The target is a BlaI/MecI/CopY family transcriptional regulator from Bacillota, with the sequence: MEKMTDVELQIMDCIWSIGTDVSPSQVLTLLNECFQRGWTLQTLSTYMLRMAGKGYLTYQRKGRVSVYHPLITKDAYFEQTAVDYSKIWGKGVLKRMAAALIKENELSKDDIQDLKDYLDEFDSMGH

The starting design is a nanobody: EVQLVESGGGVVQPGGSLRLSCVASRILVRFHDMAWYRQTPGNQRDWLATILSSGKQLYADSVKGRFTVSRDNAKNTVYLQMNSLRPEDTALYYCRDNSRGYWGQGTLVTVSS

Backbone model:
């Protein structure tokens, strides 16, 4: 899947937060609240229509309004992105990303323990 | 696959309160974006609230100040506290794992005198 731009990812994050049956007006509220953008509904609707053309969304017209649905889940998108980076940066990518996040104080002790627990579970499954 | 079981619905008087629960299995709610919706017959589902994996809470304008989404990670449960209930809040309420796209089966809330 082609990578989303930063703006597209912000819009998709709002869409994923709502989940499904998403209207542009709902997205506008979250986008302005979460990312402090001063967009109009017209601007956002133009982006969402273009994103549907790129295959990130589908939509259904209901008279003069459109209802959108994401074509990929948040987890599926980020899982594919991690795989794509591993092809470019090699199998050390996980260590490099963790180190960078730790350096920037973006991983809590709970986050680290959760990762350790996940890896232990996988290892006990005979891998 | 993900299983979500809602409970706590019932009949309540206008102005009353209810707390809905959504118990999850085969996922850990602390890693997922978990949402509440409601639906009346013949209408599309209305998004109400989401608790992000980070713990951040998001609300639809229609329920801000009256509804609170929360979770208890130890019990693997998401909650919707509904206060100042009105007859228009009568609906079937659903929990959804928005990270994976799985729905619960719903719990009915009726607000009537």
């Amino acid at each position: 899947m082609e990578k989303m731009t930063d703006v597209e990812l912000q819009i998709m994050d709002c869409i994923w937060s709502i989940g499904t049956d998403v209207s542009p007006s709902q997205v506008l509220t979250l986008l302005n609240e979460c990312f402090q953008r001063g967009w109009t509904l017209q601007t956002l609707s133009t982006y969402m229509l273009r994103m549907a053309g790129k295959g990130y969304l589908t939509y259904q017209r209901k008279g003069r309004v459109s209802v959108y649905h994401p074509l990929i889940t948040k987890d599926a998108y980020f899982e594919q992105t991690a795989v794509d980076y591993s092809k470019i940066w090699g199998k050390g990518v996980l260590k490099r990303m963790a180190a960078a996040l730790i350096k920037e104080n973006e991983l809590s002790k709970d986050d680290i323990q959760d990762l350790k627990d996940y890896l232990d579970e996988f290892d006990s499954m005979g891998h | 696959e993900v299983q979500l079981v809602e409970s706590g619905g019932g009949v309540v008087q206008p102005g009353g309160s209810l707390r809905l629960s959504c118990v999850a299995s085969r996922i850990l709610v602390r890693f997922h974006d978990m949402a509440w919706y409601r639906q009346t017959p013949g209408n599309q589902r209305d998004w109400l609230a989401t608790i992000l994996s980070s713990g951040k809470q998001l609300y639809a304008d229609s329920v801000k100040g009256r509804f609170t989404v929360s979770r208890d990670n130890a019990k693997n449960t998401v909650y919707l506290q509904m206060n100042s209930l009105r007859p228009e809040d009568t609906a079937l309420y659903y929990c959804r794992d928005n990270s994976r796209g799985y729905w619960g089966q719903g719990t009915l809330v009726t607000v009537s005198s």

Residues are numbered sequentially along each chain, not by an antibody scheme. Every structure here is computed, and each change in binding is a model's judgement of a predicted interface, not a measurement.

The nanobody sits over the target's helix end at W16–I18 and the loop that follows. Its T50 and N98 hydrogen-bond to the backbone there, while framework residues Y37, W47 and W103 contact target I18 and T20. Binder L58 rests on target L30. Salt bridges surround this centre, joining binder R30 to target D114, binder D33 to target K74, and binder R100 to target D75 and E79.

## Round 1: S99→E

Substituting S99→E in CDR3 gives a predicted loss. Like the serine, the glutamate hydrogen-bonds through its backbone to target T73, and it adds packing and a salt bridge with target K74. It also brings a negative charge close to target D75, a repulsion that may outweigh the new attraction. The starting design remains the current lead.

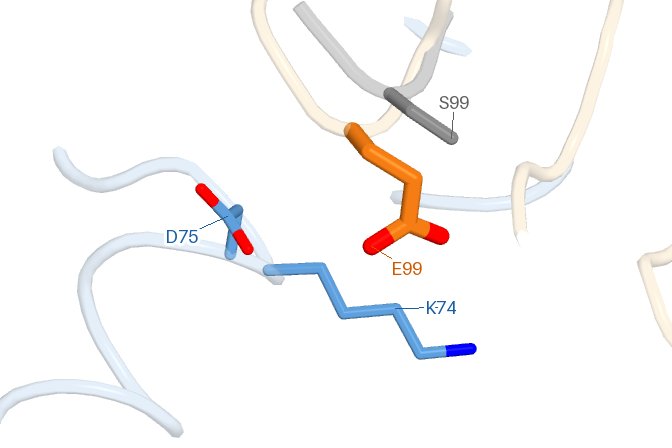
S99→E beside target K74 and D75, with the old side chain in gray, the new one in orange and target residues in blue. The close-ups each come from a single predicted structure, whose polar contacts are dashed; the text follows the consensus of the predictions, so the two can differ.

## Round 2: R100→E

R100→E, also in CDR3, underperforms in silico. The arginine lies against target D75 and forms salt bridges with D75 and E79. Glutamate gives these up and faces both carboxylates with a charge of the same sign, which is the likely cost. R100 stays.

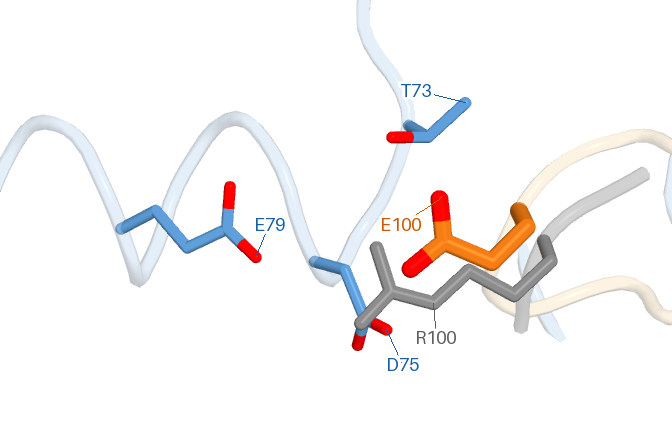
R100→E with target T73, D75 and E79.

## Round 3: S99→N

With S99→N, the modelled interface improves. Asparagine keeps the backbone hydrogen bond to target T73 and also engages target D75, through packing, a side-chain hydrogen bond and a bond between the two backbones. A neutral amide can donate a hydrogen bond to a carboxylate without the repulsion glutamate brings, which plausibly explains the difference. Elsewhere, binder Q44 meets target K62 and binder L52 meets target S17. This design becomes the current lead.

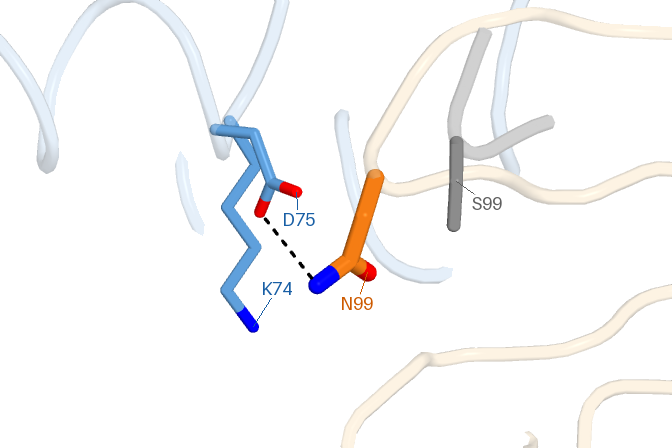
S99→N with target K74 and D75.

## Round 4: T50→G

The CDR2 substitution T50→G brings a predicted loss against the current lead. Threonine sits against target S17 and hydrogen-bonds to its backbone, whereas glycine has no side chain and makes no lasting contact. Other contacts shift too, and binder Y37 trades its hydrogen bond to the target T20 backbone for packing. Removing a small polar anchor from the centre seems the simplest explanation, and T50 is retained.

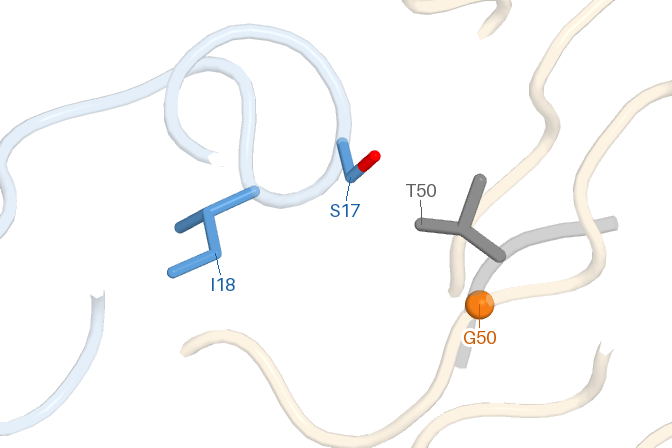
T50→G with target S17 and I18.

## Round 5: N98→Y and R100→Q

Making N98→Y and R100→Q together in CDR3 produces a large predicted loss. The model no longer places the nanobody with confidence, so the new contacts cannot be read. In the current lead, N98 hydrogen-bonds to the backbone of target W16, S17 and I18 and touches G19, while R100 pairs with target D75 and E79. Tyrosine may be too bulky for the first site and glutamine lacks the charge for the second, but their effects cannot be separated here. Neither is kept.

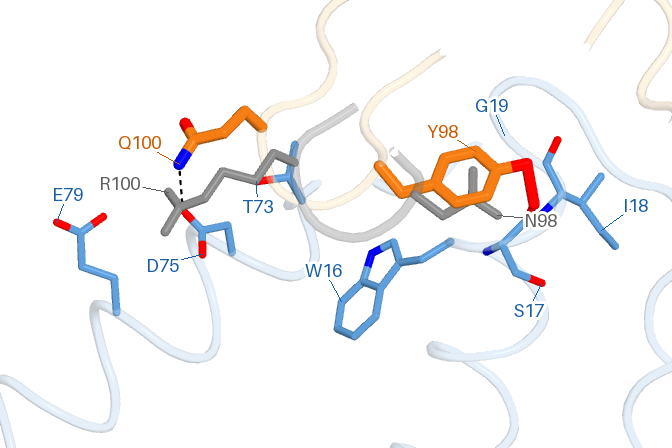
N98→Y and R100→Q with target W16–G19, T73, D75 and E79.

## Round 6: L52→K and K56→I

The CDR2 pair L52→K and K56→I outperforms the current lead in silico. Leucine 52 only leans on target S17, but lysine hydrogen-bonds to it and forms a salt bridge with target D13, despite lying near the positive target K74. At position 56, the old lysine grazes target C34 and isoleucine has no consistent contact.

Nearby, binder L58 gains packing on target C34, binder D33 comes close to the like-charged target D13, and binder Y37 swaps its hydrogen bond to target T20 for packing. The polar contacts of K52 are a plausible source of the gain, although neither substitution is tested alone. Both enter the current lead.

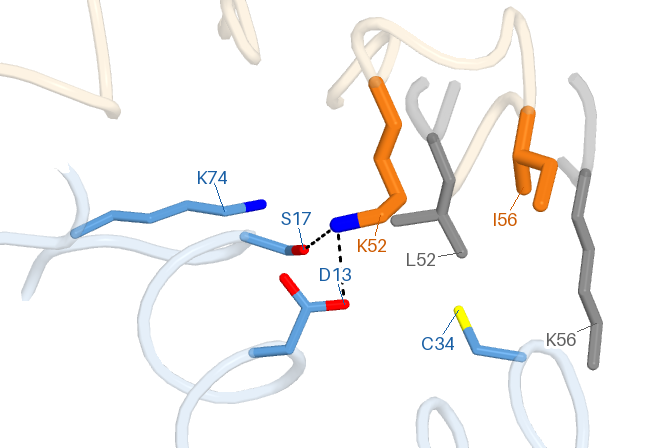
L52→K and K56→I with target D13, S17, C34 and K74.

## Round 7: K52→N and I56→R

When K52→N is combined with I56→R, the modelled interface deteriorates. Asparagine, shorter and uncharged, only brushes target D13 and S17, losing the salt bridge and hydrogen bond. Arginine 56 gains packing on target C34, while binder N99 and R100 loosen their contact with target D75. The result is consistent with a useful positive charge at position 52, though the arginine could share the blame. K52 and I56 stay.

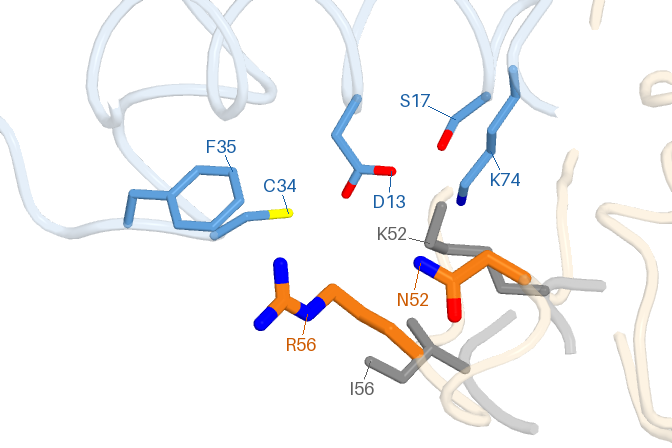
K52→N and I56→R with target D13, S17, C34, F35 and K74.

## Round 8: Q57→L

Q57→L in CDR2 leaves predicted binding essentially unchanged. Neither side chain stays in contact with the target, so exchanging a polar group for a hydrophobic one probably has little to act on. The current lead keeps Q57.

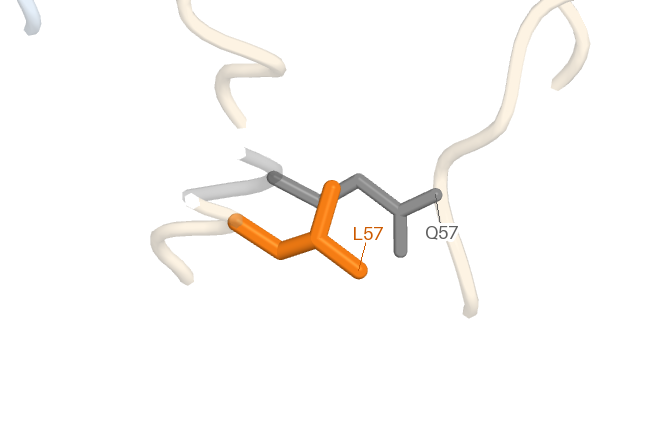
Q57→L, with no target residue near enough to be drawn.

## Round 9: N98→R

N98→R in CDR3 underperforms by a wide margin in silico. In the current lead, the asparagine hydrogen-bonds to the backbone of target W16 and S17; with arginine, no reliable binding pose emerges. Backbone groups at a helix end suit a short, well-placed amide, and a long charged chain may not fit. Crowding would also be consistent with the tyrosine in round 5. N98 remains.

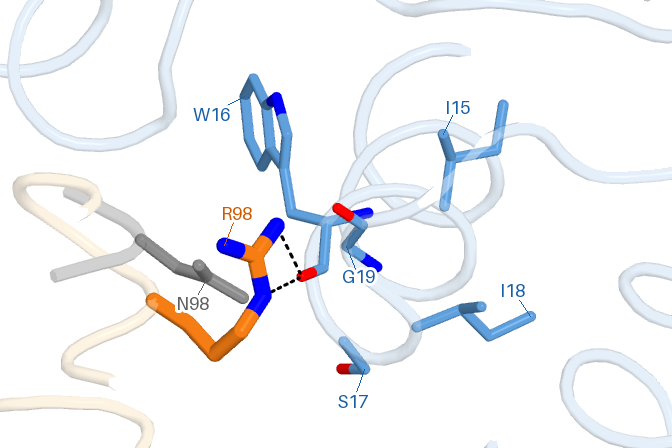
N98→R with target I15 through G19.

## Round 10: R26→T

The CDR1 substitution R26→T yields neither a predicted gain nor a loss. The arginine has no regular partner, while threonine hydrogen-bonds to target E121. Binder I27 also picks up packing on target D117 and Y118, and binder R30 exchanges a salt bridge with target D111 for one with D117. These peripheral contacts bring no apparent net benefit, and the current lead stands.

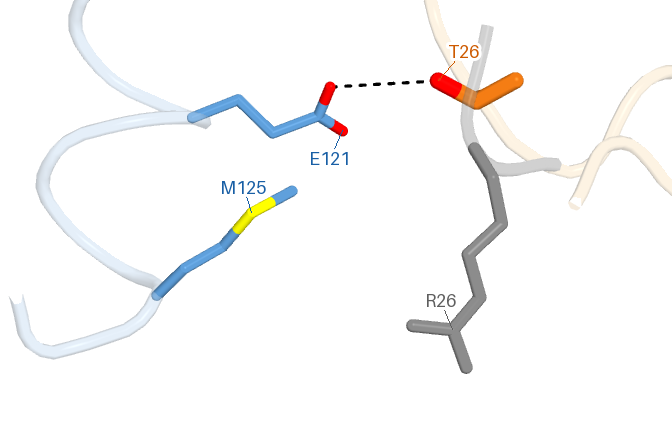
R26→T with target E121 and M125.

## Round 11: R26→S

With R26→S, the modelled interface holds level. Serine, like the arginine it replaces, forms no persistent target contact, which suggests the positive charge here contributes little. The substitution is not carried forward.

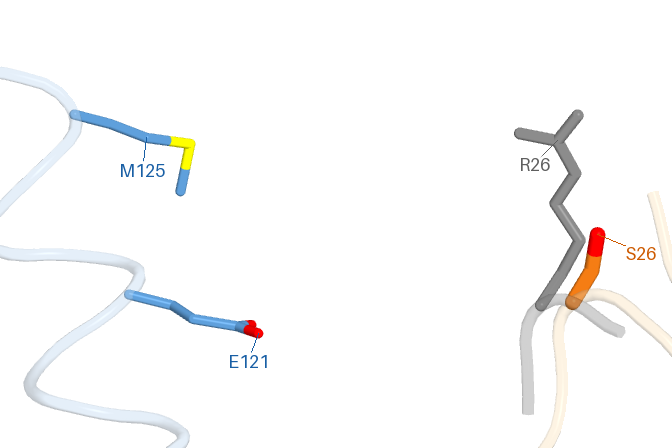
R26→S with target E121 and M125.

## Round 12: L58→R

A large predicted loss follows L58→R in CDR2. Leucine packs against target L30 and C34, a nonpolar patch on a helix, and the arginine variant cannot be confidently positioned. Although target E33 offers a negative charge nearby, pushing a long charged group into this patch probably disrupts the hydrophobic fit. L58 is kept.

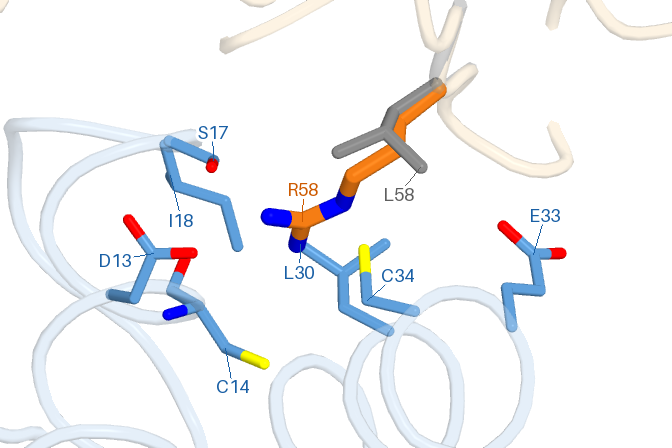
L58→R laid onto the earlier design's pose, with target residues including S17, I18, L30, E33 and C34.

## Round 13: R26→F

R26→F performs on a par with the current lead in silico. The aromatic ring finds no stable partner, and a hydrogen bond appearing elsewhere, from binder Q44 to target K62, makes no evident difference. Position 26 appears indifferent to charged, small polar and aromatic side chains alike. R26 stays.

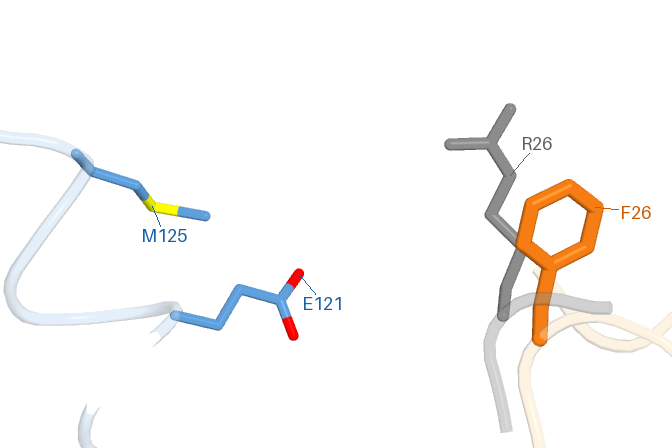
R26→F with target E121 and M125.

## Round 14: N99→Q

The modelled interface deteriorates with N99→Q in CDR3. Glutamine packs on target K74 and D75 and preserves the backbone bond with D75, but loses the side-chain hydrogen bond to it. The amide is the same, so the extra methylene probably carries it out of position. The current lead retains N99.

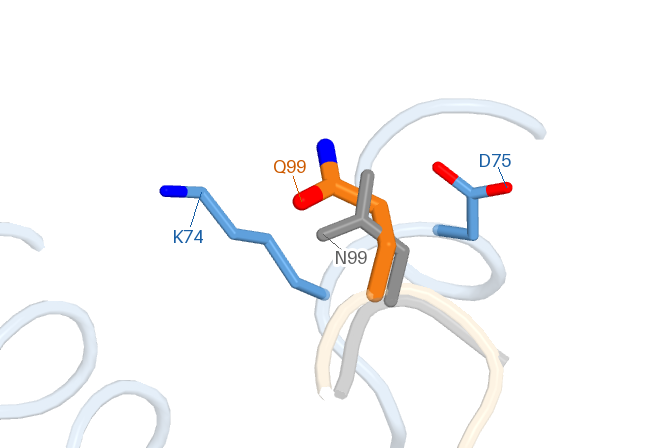
N99→Q with target K74 and D75.

## Round 15: N99→Y

N99→Y registers a predicted loss. Tyrosine also lies against target K74 and D75 and keeps the backbone bond, without replacing asparagine's side-chain hydrogen bond. In addition, salt bridges disappear between binder R100 and target E79, and between binder R30 and target D111. Added bulk seems a poor substitute for a well-placed donor, and N99 stays.

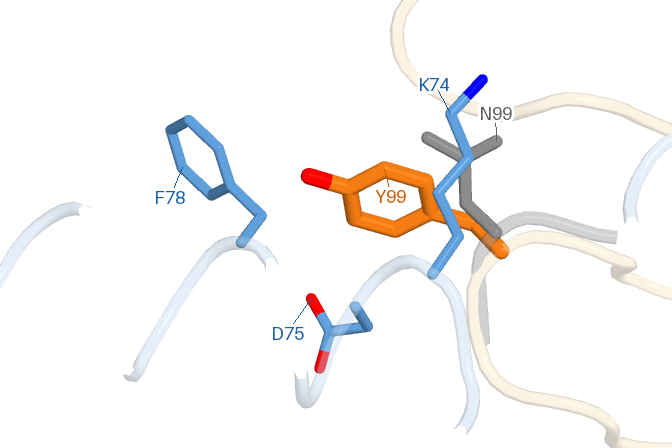
N99→Y with target K74, D75 and F78.

## Round 16: R30→K

For R30→K in CDR1, predicted binding is about the same. Arginine bridges to both target D111 and D114, whereas lysine pairs with D114 and packs against it. Binder Q44 also gains a hydrogen bond to target K62. Either positive side chain seems adequate for this acidic helix, and the current lead keeps R30.

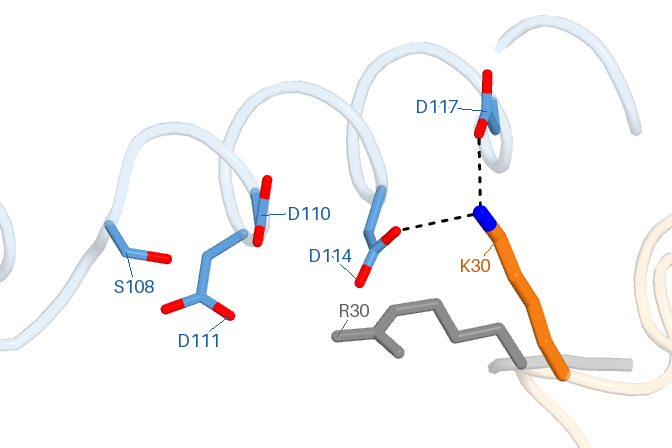
R30→K with target S108, D110, D111, D114 and D117.

## Round 17: F31→Y

F31→Y in CDR1 delivers a predicted gain. Phenylalanine simply rests on target D114, while tyrosine packs against both D111 and D114 and hydrogen-bonds to them. The only chemical difference is a hydroxyl, which likely helps by giving these carboxylates a donor while preserving the ring's contact. Y31 joins the current lead.

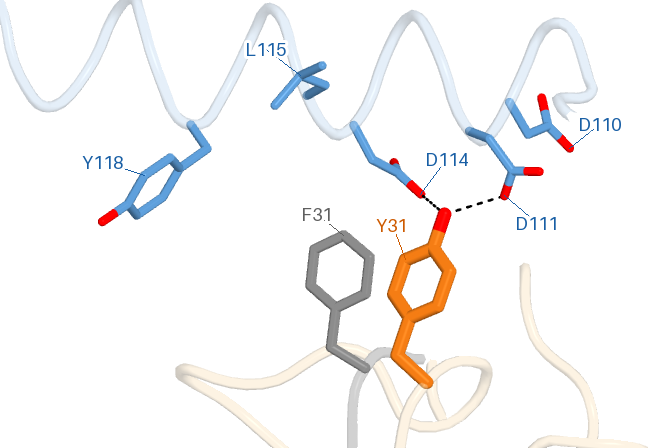
F31→Y with target D110, D111, D114, L115 and Y118.

## Round 18: L28→F and Y31→R

Together, L28→F and Y31→R in CDR1 underperform in silico. Leucine 28 packs on target D114, but phenylalanine hardly reaches it. Arginine 31 forms a salt bridge with target D111 in place of tyrosine's hydrogen bonds and packing on D111 and D114, and some contacts with the target's I18–T20 stretch also rearrange. Charge pairing may not make up for the looser fit, though neither substitution can be singled out. Both are dropped.

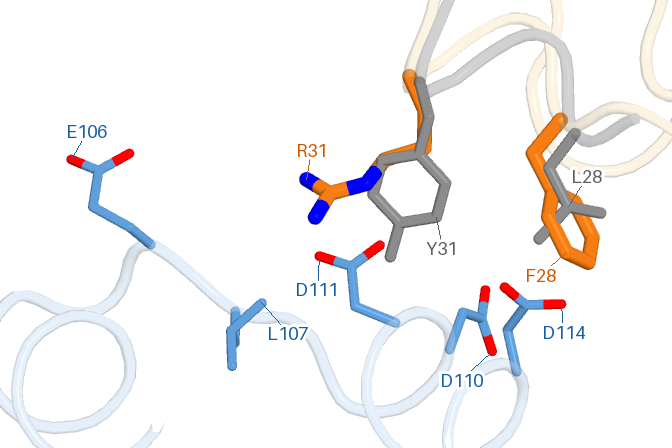
Y31→R and L28→F with target E106, L107, D110, D111 and D114.

## Round 19: A35→R

With A35→R in CDR1, the modelled interface deteriorates sharply. Alanine makes only glancing contact with target S17, and the arginine variant has no dependable pose. The position lies close to the central helix end, so there is probably little room for a long charged chain. A light contact need not mean free space. A35 is retained.

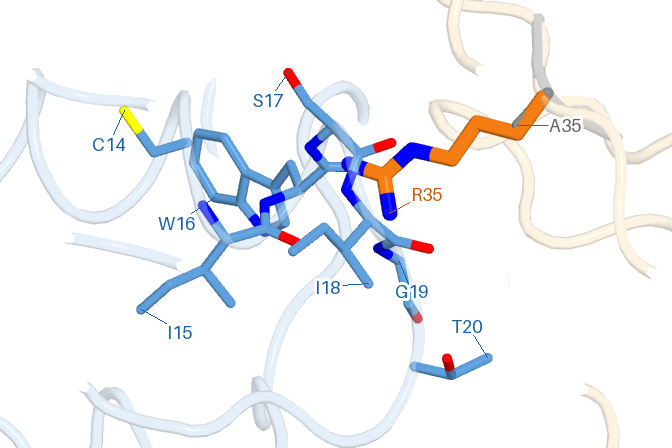
A35→R laid onto the earlier design's pose, with target C14 through T20.

## What this target wants

The best design is the lead from round 17, which carries F31→Y, L52→K, K56→I and S99→N and far outperforms the starting design in silico: EVQLVESGGGVVQPGGSLRLSCVASRILVRYHDMAWYRQTPGNQRDWLATIKSSGIQLYADSVKGRFTVSRDNAKNTVYLQMNSLRPEDTALYYCRDNNRGYWGQGTLVTVSS

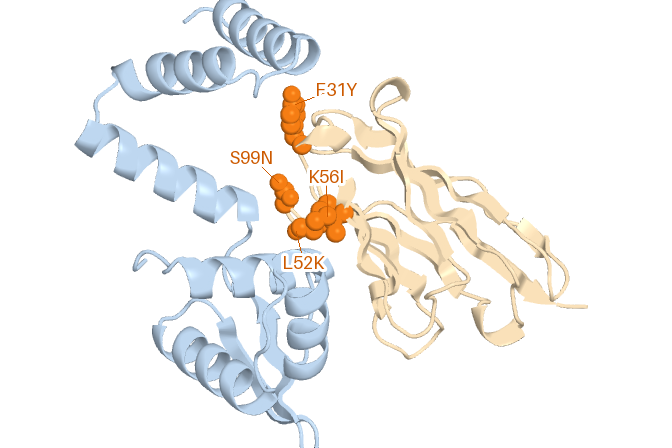
The whole final complex, with the target in pale blue, the binder in pale orange and side chains that differ from the start as orange spheres.

At the centre, the predictions favor compact side chains against target W16–G19: T50 and N98 to hydrogen-bond to the backbone, and a small residue at binder position 35. Hydrophobic L58 suits the target's L30 and C34 patch. Binder Y37, W47, R96 and W103 also contact target I18–T20 in the confidently modelled final complex, but their importance is untested.

Around that centre, the predictions favor positive charges and well-placed donors facing the target's acids. Binder R100 pairs with target D75 and E79, and N99 reaches D75 with an amide of the apparently preferred length. On the target's D111 and D114 helix, tyrosine is favored over phenylalanine at binder position 31, with arginine or lysine at 30. Binder K52 complements target D13 and S17, though its support comes only from paired substitutions.

The predictions argue against negative charge near target D75 and E79, removing the side chain at binder position 50, longer side chains than asparagine at 99, and above all arginine at 35, 58 or 98. The substitutions tried at binder positions 26 and 57 make little difference to predicted binding.